Interviewer: The target is a DUF4280 domain-containing protein from Bacteroidales.

Its sequence: MVKIVTDGAIMCCTLGTWQAKLMVLSQSFRSISGALVATEEDKSGLNNIPSFGVCKCSSPNPPCTPQPQGWQQTTQKDSINGMKKLTEQSFCMCAKGGRISFVDTGSNTFVESE

The starting antibody Fv, numbered sequentially along each chain: VH: QVQLQESGPGLVKPSETLSLTCTVSGFSLTRSEVHWVRQAPGKGLEWLGVINSDGYTKYNTPFTSRLTISVDTSKNQFSLKLSSVTAADTAVYYCARWKLMGFDHWGQGTLVTVSS VL: EIVLTQSPDFQSVTPKEKVTITCRASQSVRSYLHWYQQKPDQSPKLLIKHATTLESGIPSRFSGSGSGTDFTLTINSLEAEDAATYYCQQSHVGSYTFGQGTKLEIK

Here is the predicted structure of the unmutated complex.
């Protein structure tokens, strides 16, 4: 059982210099504590996953332009409109080599799924 | 090719129920939403509500007591029923696909006139 | 309910000029703000999504900017075919709402 991620959840990147907040765009129906539930389709760099500041992928360090390659460890069965939900264990790899993961789940403190 | 087409009677009497159907094709009902929007003659756009393929609905607040939106996924059809209509409900009614960030495809719209 | 107020309501403009239309939200909608064009007797057409993203197939003379409460649609070098009514729309919280519309006519 893992907690479900909502809009505004704080993310970090292993190569980034600051944290970023998730922007949910994939659906507008389901909320937990007033924040929209995130799904596997909330995966676009800049639209869903803002810059993590500067990227430590090369020297000199360029500005972060996230290139996420899709969320992993989403819910197995639980979905909204055919889209699996993001969980506190969900992560994605950036094409630049960083790992993007959640620091918190946003507004959700207790709703869980498999 | 994404298509949405509204259909239903063009004339409805006051106090009766307006009933419309939106037939869709060319996209998956999962990962998309179909919304209803109307536009009174010479006026702006007004969002009515939405249903997803799971059957979850959301209605614009002024319409919550009168509006029912439903889906039949086997027929690719969405239905709108608006009860107790008045002249203020005269409008062009659209169905539109919401995909992530905006209404990217709209039906042609159908005019419904509420008159005696 | 989030109210979107557009300005101006109407503008008569000369081809090739820059046109700016504003949309102000009564409370923050973050970047959940979209722009549509509607020509007479036609369905609305999506121009800008998520405040700044140009929809596929829309000419690059259209652009969007802003976040929070203040948003702008810009048409650089207006063309005759751009005569239409323009609407902003928010999808942040609760019911979706549209601005009242801005009508552009060509001089």
């Amino acid at each position: 059982m893992v907690k479900i991620v909502t809009d505004g959840a704080i993310m970090c990147c292993t190569l980034g210099t600051w944290q970023a907040k998730l922007m949910v765009l994939s659906q507008s129906f389901r909320s937990i504590s007033g924040a929209l539930v995130a799904t596997e389709e909330d995966k676009s760099g800049l639209n869903n996953i803002p810059s993590f500041g500067v990227c430590k992928c090369s020297s000199p360090n360029p500005p972060c332009t996230p290139q996420p390659q899709g969320w992993q460890q989403t819910t197995q069965k639980d979905s909204i409109n055919g889209m699996k939900k993001l969980t506190e264990q969900s992560f994605c790899m950036c094409a630049k080599g960083g790992r993007i993961s959640f620091v918190d789940t946003g507004s959700n403190t207790f709703v869980e799924s498999e | 090719q994404v298509q949405l087409q509204e259909s239903g009677p063009g004339l409805v009497k006051p106090s009766e129920t307006l009933s419309l159907t939106c037939t869709v094709s060319g996209f998956s009902l999962t990962r998309s939403e179909v919304h209803w929007v109307r536009q009174a003659p010479g006026k702006g756009l007004e969002w009515l509500g939405v249903i997803n393929s799971d059957g979850y609905t959301k209605y614009n607040t002024p319409f919550t007591s009168r509006l029912t939106i439903s889906v039949d996924t086997s027929k690719n059809q969405f239905s709108l029923k608006l009860s107790s209509v008045t002249a203020a409900d005269t409008a062009v009614y659209y169905c539109a696909r919401w995909k992530l960030m905006g209404f990217d495809h709209w039906g042609q719209g159908t005019l419904v006139t509420v008159s005696s | 309910e989030i109210v979107l107020t557009q300005s101006p309501d109407f503008q008569s403009v000369t081809p090739k000029e820059k046109v700016t239309i504003t949309c102000r939200a009564s409370q923050s909608v973050r970047s959940y703000l979209h722009w549509y064009q509607q020509k007479p007797d036609q369905s609305p057409k999506l121009l800008i999504k998520h405040a700044t993203t140009l929809e596929s197939g829309i000419p690059s003379r259209f652009s969007g900017s802003g976040s929070g409460t203040d948003f702008t649609l810009t048409i650089n070098s207006l063309e005759a075919e751009d005569a239409a009514t323009y609407y902003c729309q928010q999808s942040h919280v609760g019911s979706y709402t549209f601005g009242q519309g801005t009508k552009l006519e060509i001089k």

Designer: Every structure and change in binding here is computed, not measured.

Interviewer: Round one is heavy-chain Glu33His+Lys58Ile. Is that an upgrade?

Designer: Glu33 sits in CDR-H1 and Lys58 in CDR-H2, but the starting antibody has no reliable placement on the target, so their partners are unknown. The pair is a predicted downgrade. Both charges disappear together, so neither can be singled out. The start remains the current lead.

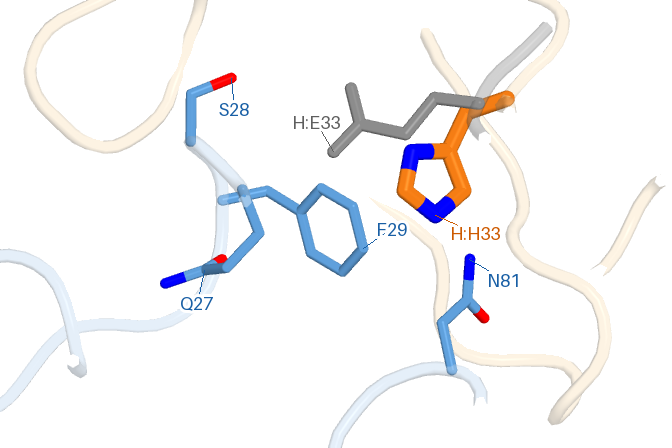
Heavy-chain Glu33His with target Gln27, Ser28, Phe29 and Asn81, showing the old side chain in gray, the new in orange and the target in blue. In every panel, a dashed line is a polar contact in that particular model; a bond that most other predictions lack is treated as absent in the text.

Interviewer: Should heavy-chain Asp54Asn be considered a gain-of-binding variant?

Designer: What this CDR-H2 aspartate touches is uncertain. The variant is predicted to lose binding. Asparagine keeps the shape without the charge, so the charge may matter.

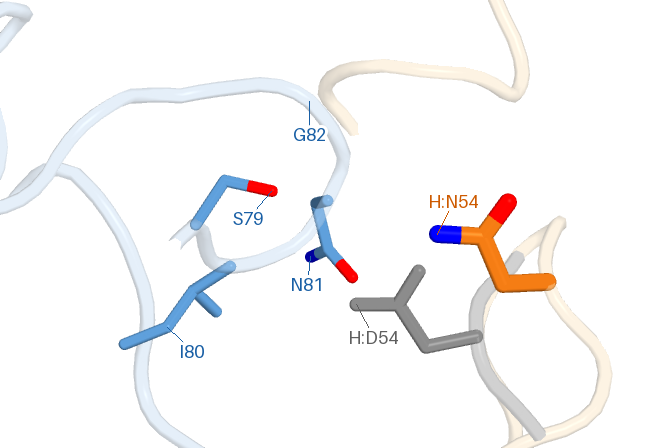
Heavy-chain Asp54Asn with target Ser79, Ile80, Asn81 and Gly82.

Interviewer: Should I worry about heavy-chain Ser32Arg+Tyr56Ile?

Designer: Neither Ser32 in CDR-H1 nor Tyr56 in CDR-H2 has a known partner. Binding is predicted to worsen. A bulky cation arrives and an aromatic ring leaves, but the docking is too uncertain to say which matters.

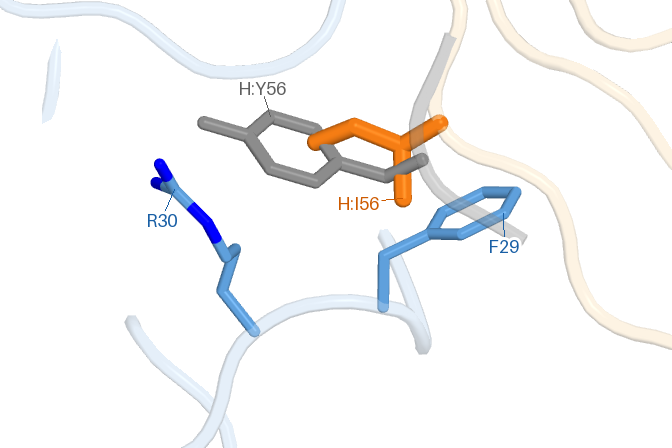
Heavy-chain Tyr56Ile with target Phe29 and Arg30.

Interviewer: Does heavy-chain Arg31Tyr bind more tightly than the current lead?

Designer: This CDR-H1 arginine's contacts are unresolved. The variant is expected to bind less tightly. Trading a flexible, positive side chain for a neutral ring could cost a charge pairing, though that is only inference.

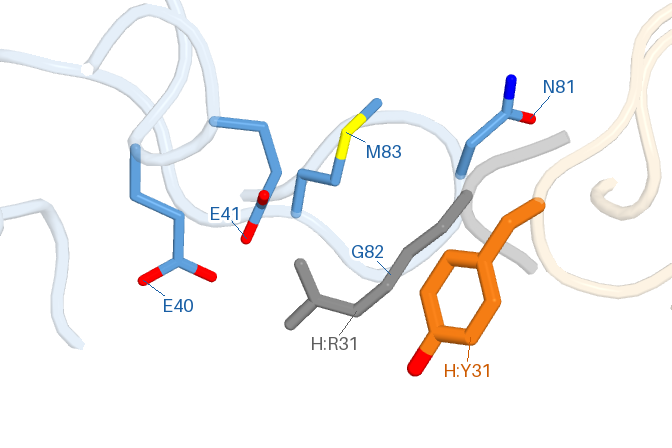
Heavy-chain Arg31Tyr with target Glu40, Glu41, Asn81 and Met83.

Interviewer: Should I expect heavy-chain Leu29Ile+Met101Arg to leave binding intact, or change it?

Designer: These lie in CDR-H1 and CDR-H3, with no dependable contacts. The predicted change is for the worse. One substitution moves a hydrophobic branch and the other adds charge, but no trustworthy structure explains the loss.

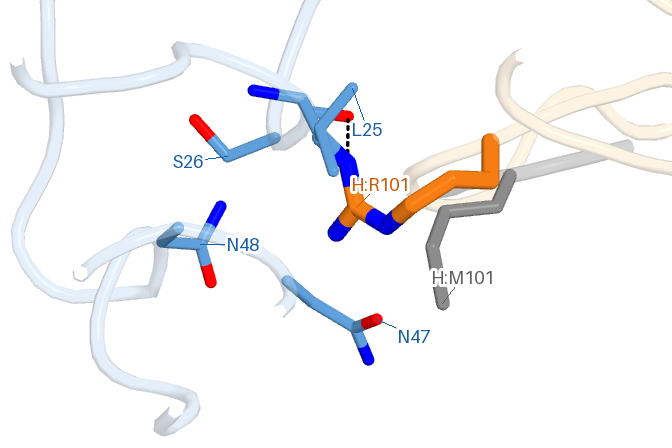
Heavy-chain Met101Arg with target Leu25, Ser26, Asn47 and Asn48.

Interviewer: Is heavy-chain Ser32Pro+Tyr56His an upgrade?

Designer: The serine and tyrosine still cannot be placed against the target. This is a computed downgrade. Proline restricts the backbone and histidine offers a smaller, more polar ring, and either could be responsible.

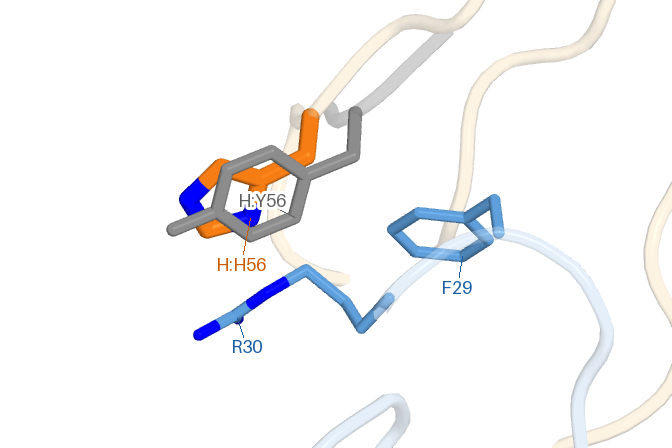
Heavy-chain Tyr56His with target Phe29 and Arg30.

Interviewer: Does heavy-chain Ser53Ile count as a gain of binding?

Designer: Ser53 is in CDR-H2, its partners undetermined. The prediction is a loss. Perhaps the position prefers something small or polar to a branched hydrocarbon.

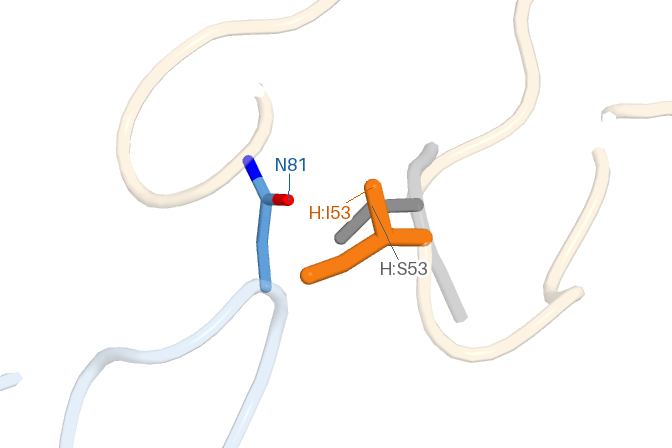
Heavy-chain Ser53Ile with target Asn81.

Interviewer: Is heavy-chain Ile51Leu+Ser53Tyr any cause for concern?

Designer: Neither CDR-H2 residue has contacts I can trust. Binding is predicted to weaken. Bulk at position 53 may again be unwelcome, but the leucine confounds that reading. The start is still the current lead.

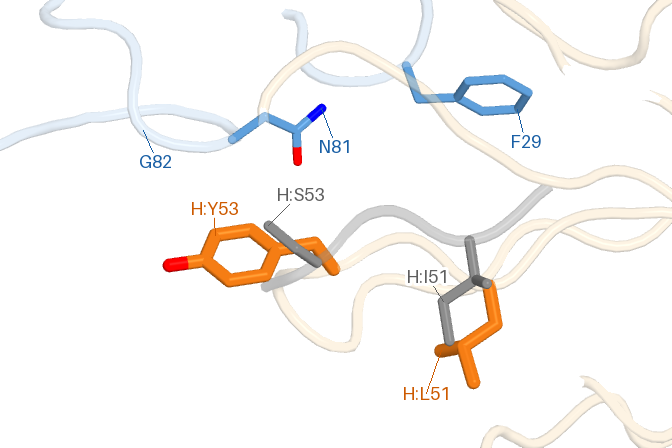
Heavy-chain Ile51Leu+Ser53Tyr with target Phe29, Asn81 and Gly82.

Interviewer: Does heavy-chain Asn52Asp bind more tightly than the current lead?

Designer: Asn52, also in CDR-H2, has no assignable partner. The variant is predicted to bind far more tightly, and becomes the current lead. The complex now has a well-defined arrangement, with Asp52 resting against target Phe29 and Asn81 and forming a salt bridge to target Arg30. Since aspartate and asparagine are nearly the same size, the added negative charge probably anchors the loop.

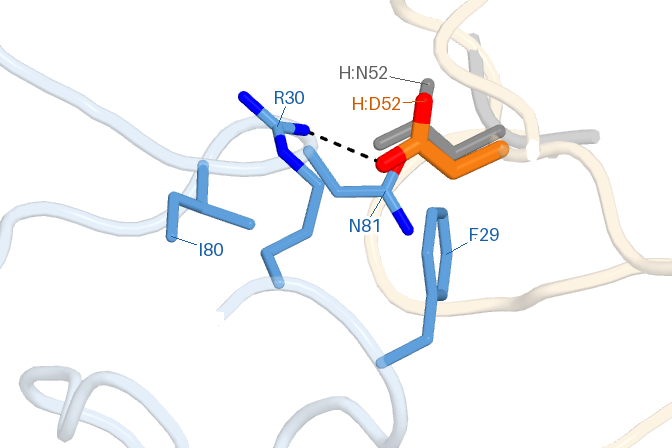
Heavy-chain Asn52Asp with target Phe29, Arg30, Ile80 and Asn81.

Interviewer: With Asp52 carried forward, does heavy-chain Arg31Thr+Ser53His preserve binding or change it?

Designer: Arg31 forms salt bridges with target Glu40 and Glu41, lies against target Met83, and hydrogen-bonds to the target backbone at Asn81 and Gly82. Ser53 bonds to that Asn81 through both backbone and hydroxyl. Predicted binding changes for the worse. Thr31 only grazes target Asn81, and His53 keeps just the backbone bond. Losing either the charge pairing or the hydroxyl could account for it.

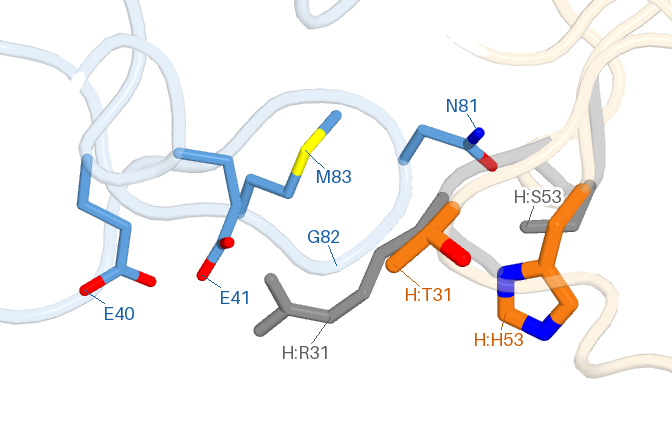
Heavy-chain Arg31Thr+Ser53His with target Glu40, Glu41, Asn81 and Met83.

Interviewer: Is light-chain Val93Asn an upgrade?

Designer: This CDR-L3 valine leans on target Gly34. The prediction is more of a sidegrade, so the current lead stays. Asn93 hydrogen-bonds to that glycine's backbone, apparently an even exchange for the nonpolar contact.

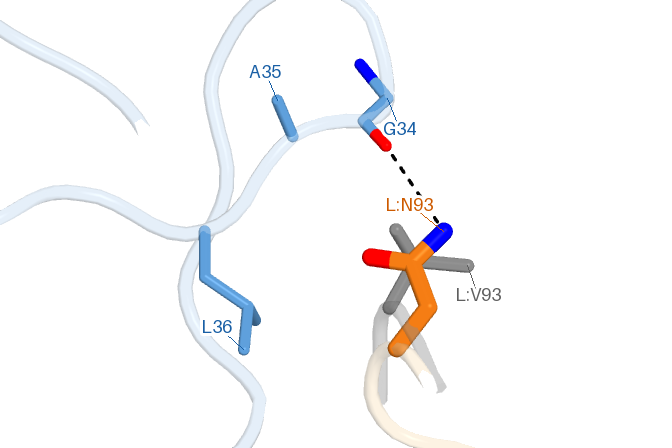
Light-chain Val93Asn with target Gly34, Ala35 and Leu36.

Interviewer: Would you call heavy-chain Leu100Trp + light-chain Gly94Gln a gain-of-binding variant?

Designer: Leu100 in CDR-H3 only brushes target Leu25 and Ser26, while Gly94 in CDR-L3 bonds backbone to backbone with target Ser28. The modelled effect is about neutral, and neither is kept. Trp100 settles against target Ser26, but Gln94 loses the backbone bond, and light-chain Val93 leaves target Gly34. A gain in one loop may offset losses in the other.

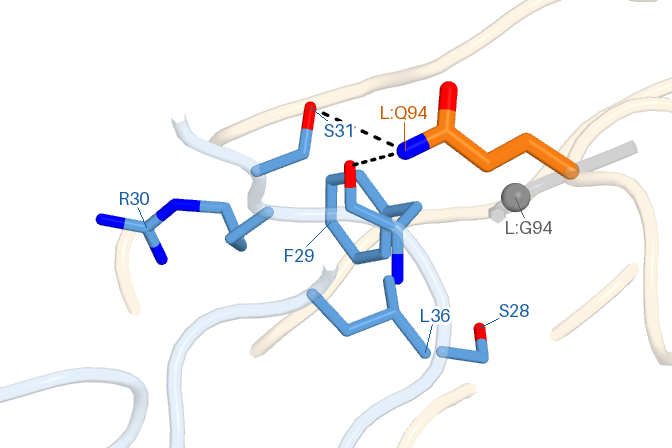
Light-chain Gly94Gln with target Ser28, Phe29, Arg30 and Leu36.

Interviewer: Should I be worried about heavy-chain Asp52Asn + light-chain Tyr32Phe?

Designer: Asp52 pairs with target Arg30. Tyr32, in CDR-L1, covers target Met23 and Leu25 and hydrogen-bonds to target Asp7 and the Val24 backbone. Binding is predicted to worsen. Both replacements keep their packing but lose those polar links. Nearby contacts rearrange, with heavy-chain Tyr56 now bonding to target Arg30. The earlier result at position 52 implicates the missing charge, leaving the hydroxyl's share unknown.

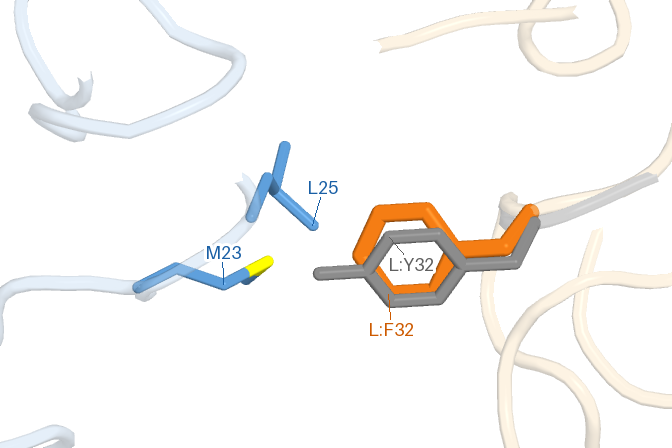
Light-chain Tyr32Phe with target Met23 and Leu25, the old binder overlaid on the new pose.

Interviewer: Does heavy-chain Ser53Asn + light-chain Gly94His hold the target more tightly than the current lead?

Designer: Ser53 hydrogen-bonds to target Asn81, and Gly94 to target Ser28. The computed hold is less tight. Asn53 retains only its backbone bond, and His94 finds no lasting partner. Light-chain Val93 also loses target Gly34, and light-chain Tyr96 its bond to the target Ser28 backbone. A side chain at 94 may disturb CDR-L3, though the serine's loss could matter too.

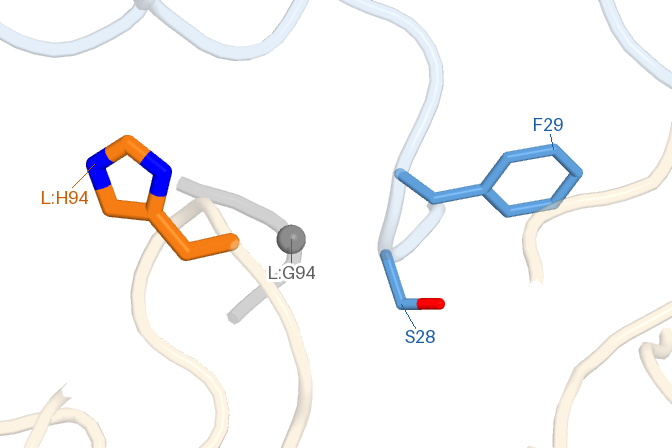
Light-chain Gly94His with target Ser28 and Phe29.

Interviewer: Should heavy-chain Ser53Leu leave binding intact, or change it?

Designer: This replaces the hydroxyl that bonds to target Asn81. Predicted binding becomes far worse. Leu53 keeps the backbone bond, but heavy-chain Arg31 loses its links to target Glu40 and Gly82, and heavy-chain Glu33 comes away from target Gln27. A larger, greasy side chain at this polar spot seems to unsettle neighbouring CDR-H1.

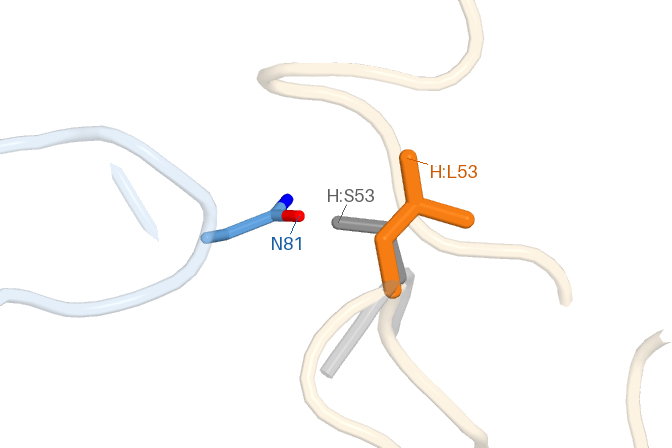
Heavy-chain Ser53Leu with target Asn81.

Interviewer: Is heavy-chain Lys58Ile an upgrade on its own?

Designer: Lys58 lies against target Phe29. The substitution is a predicted downgrade. Isoleucine still meets that ring, while light-chain Tyr32 loses its packing with target Leu25. The local contacts don't explain the decline.

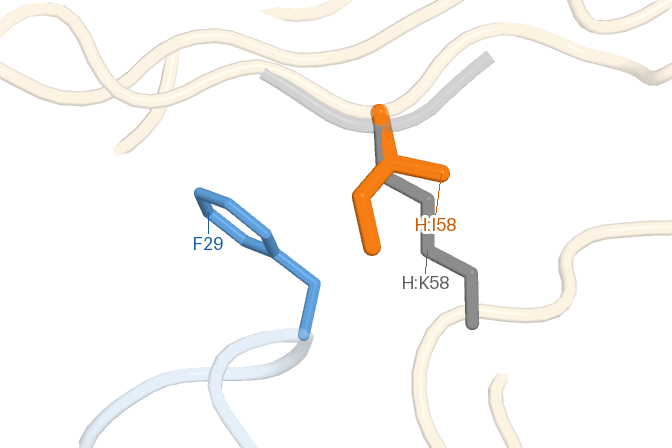
Heavy-chain Lys58Ile with target Phe29.

Interviewer: Should heavy-chain Leu29Pro+Ser32Gly be considered a gain of binding?

Designer: Leu29 just reaches target Asn81, and the Ser32 backbone hydrogen-bonds to it. A large loss is predicted. Pro29 has no stable contact, Gly32 merely skims that asparagine, and heavy-chain Arg31 loses its salt bridges to target Glu40 and Glu41. Proline constrains a backbone and glycine loosens it, so together they may reshape the loop that presents the arginine.

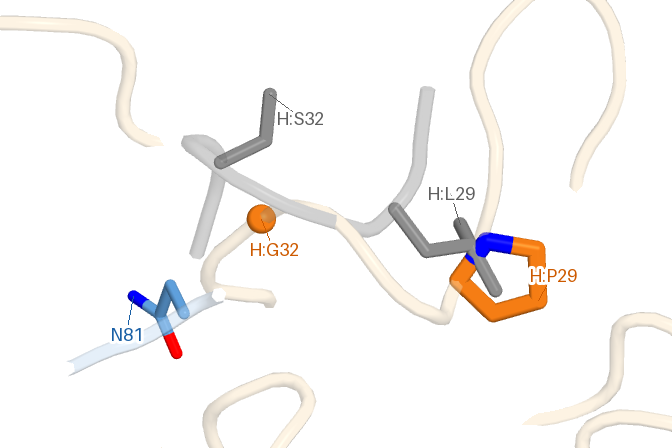
Heavy-chain Leu29Pro+Ser32Gly with target Asn81.

Interviewer: Should heavy-chain Leu100Phe + light-chain Val93Asn worry me?

Designer: Leu100 makes only glancing contact with target Leu25 and Ser26, and Val93 rests on target Gly34. The pair is predicted to enhance binding, and becomes the current lead. Phe100 fits against target Leu25, Ser26 and Glu41, while Asn93 bonds to the target Gly34 backbone. Heavy-chain Thr30 gains contact with target Asn81, though heavy-chain Glu33 loses target Gln27. Since Asn93 alone is about neutral, the ring probably supplies the gain by filling space leucine leaves open, although it may need Asn93 alongside.

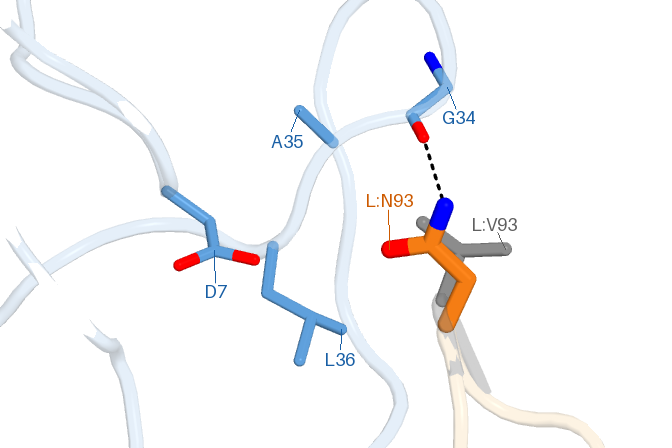
Light-chain Val93Asn with target Asp7, Gly34, Ala35 and Leu36.

Interviewer: Which design ranks best overall?

Designer: The one carrying heavy-chain Asn52Asp+Leu100Phe and light-chain Val93Asn. Its interface is confidently modelled, and its predicted binding is far better than the start's.

Its sequence: VH: QVQLQESGPGLVKPSETLSLTCTVSGFSLTRSEVHWVRQAPGKGLEWLGVIDSDGYTKYNTPFTSRLTISVDTSKNQFSLKLSSVTAADTAVYYCARWKFMGFDHWGQGTLVTVSS VL: EIVLTQSPDFQSVTPKEKVTITCRASQSVRSYLHWYQQKPDQSPKLLIKHATTLESGIPSRFSGSGSGTDFTLTINSLEAEDAATYYCQQSHNGSYTFGQGTKLEIK

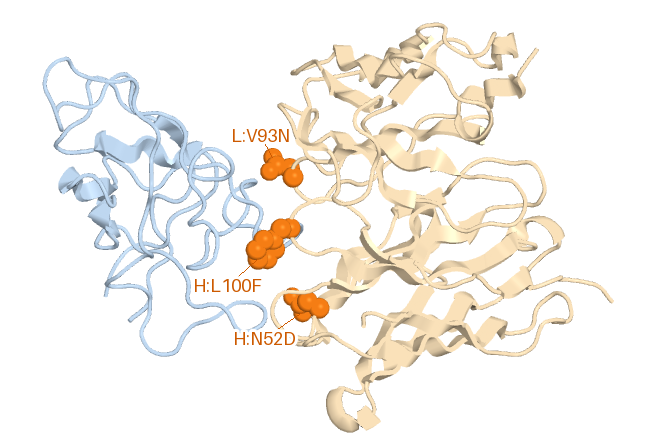
The whole final complex, with the target pale blue, the binder pale orange and side chains that differ from the start as orange spheres.

Interviewer: What does this target want from a binder?

Designer: The predictions favor matching charges on a site made mostly of loops. The clearest case is heavy-chain Asp52, which joins heavy-chain Asp54 at target Arg30. Heavy-chain Arg31 supplies the positive counterpart to target Glu40 and Glu41.

They also favor aromatic packing, with heavy-chain Phe100 and light-chain Tyr32 around target Leu25, and heavy-chain Tyr56 on target Phe29. Small residues suit the close hydrogen bonds: heavy-chain Ser53 at target Asn81 and, less certainly, light-chain Gly94 at target Ser28. Light-chain position 93 accepts valine or asparagine.

In the heavy chain, the predictions argue against neutralizing Arg31, Asp52 or Asp54, enlarging Ser53, swapping Lys58 for isoleucine, or putting proline and glycine together into the loop around Arg31.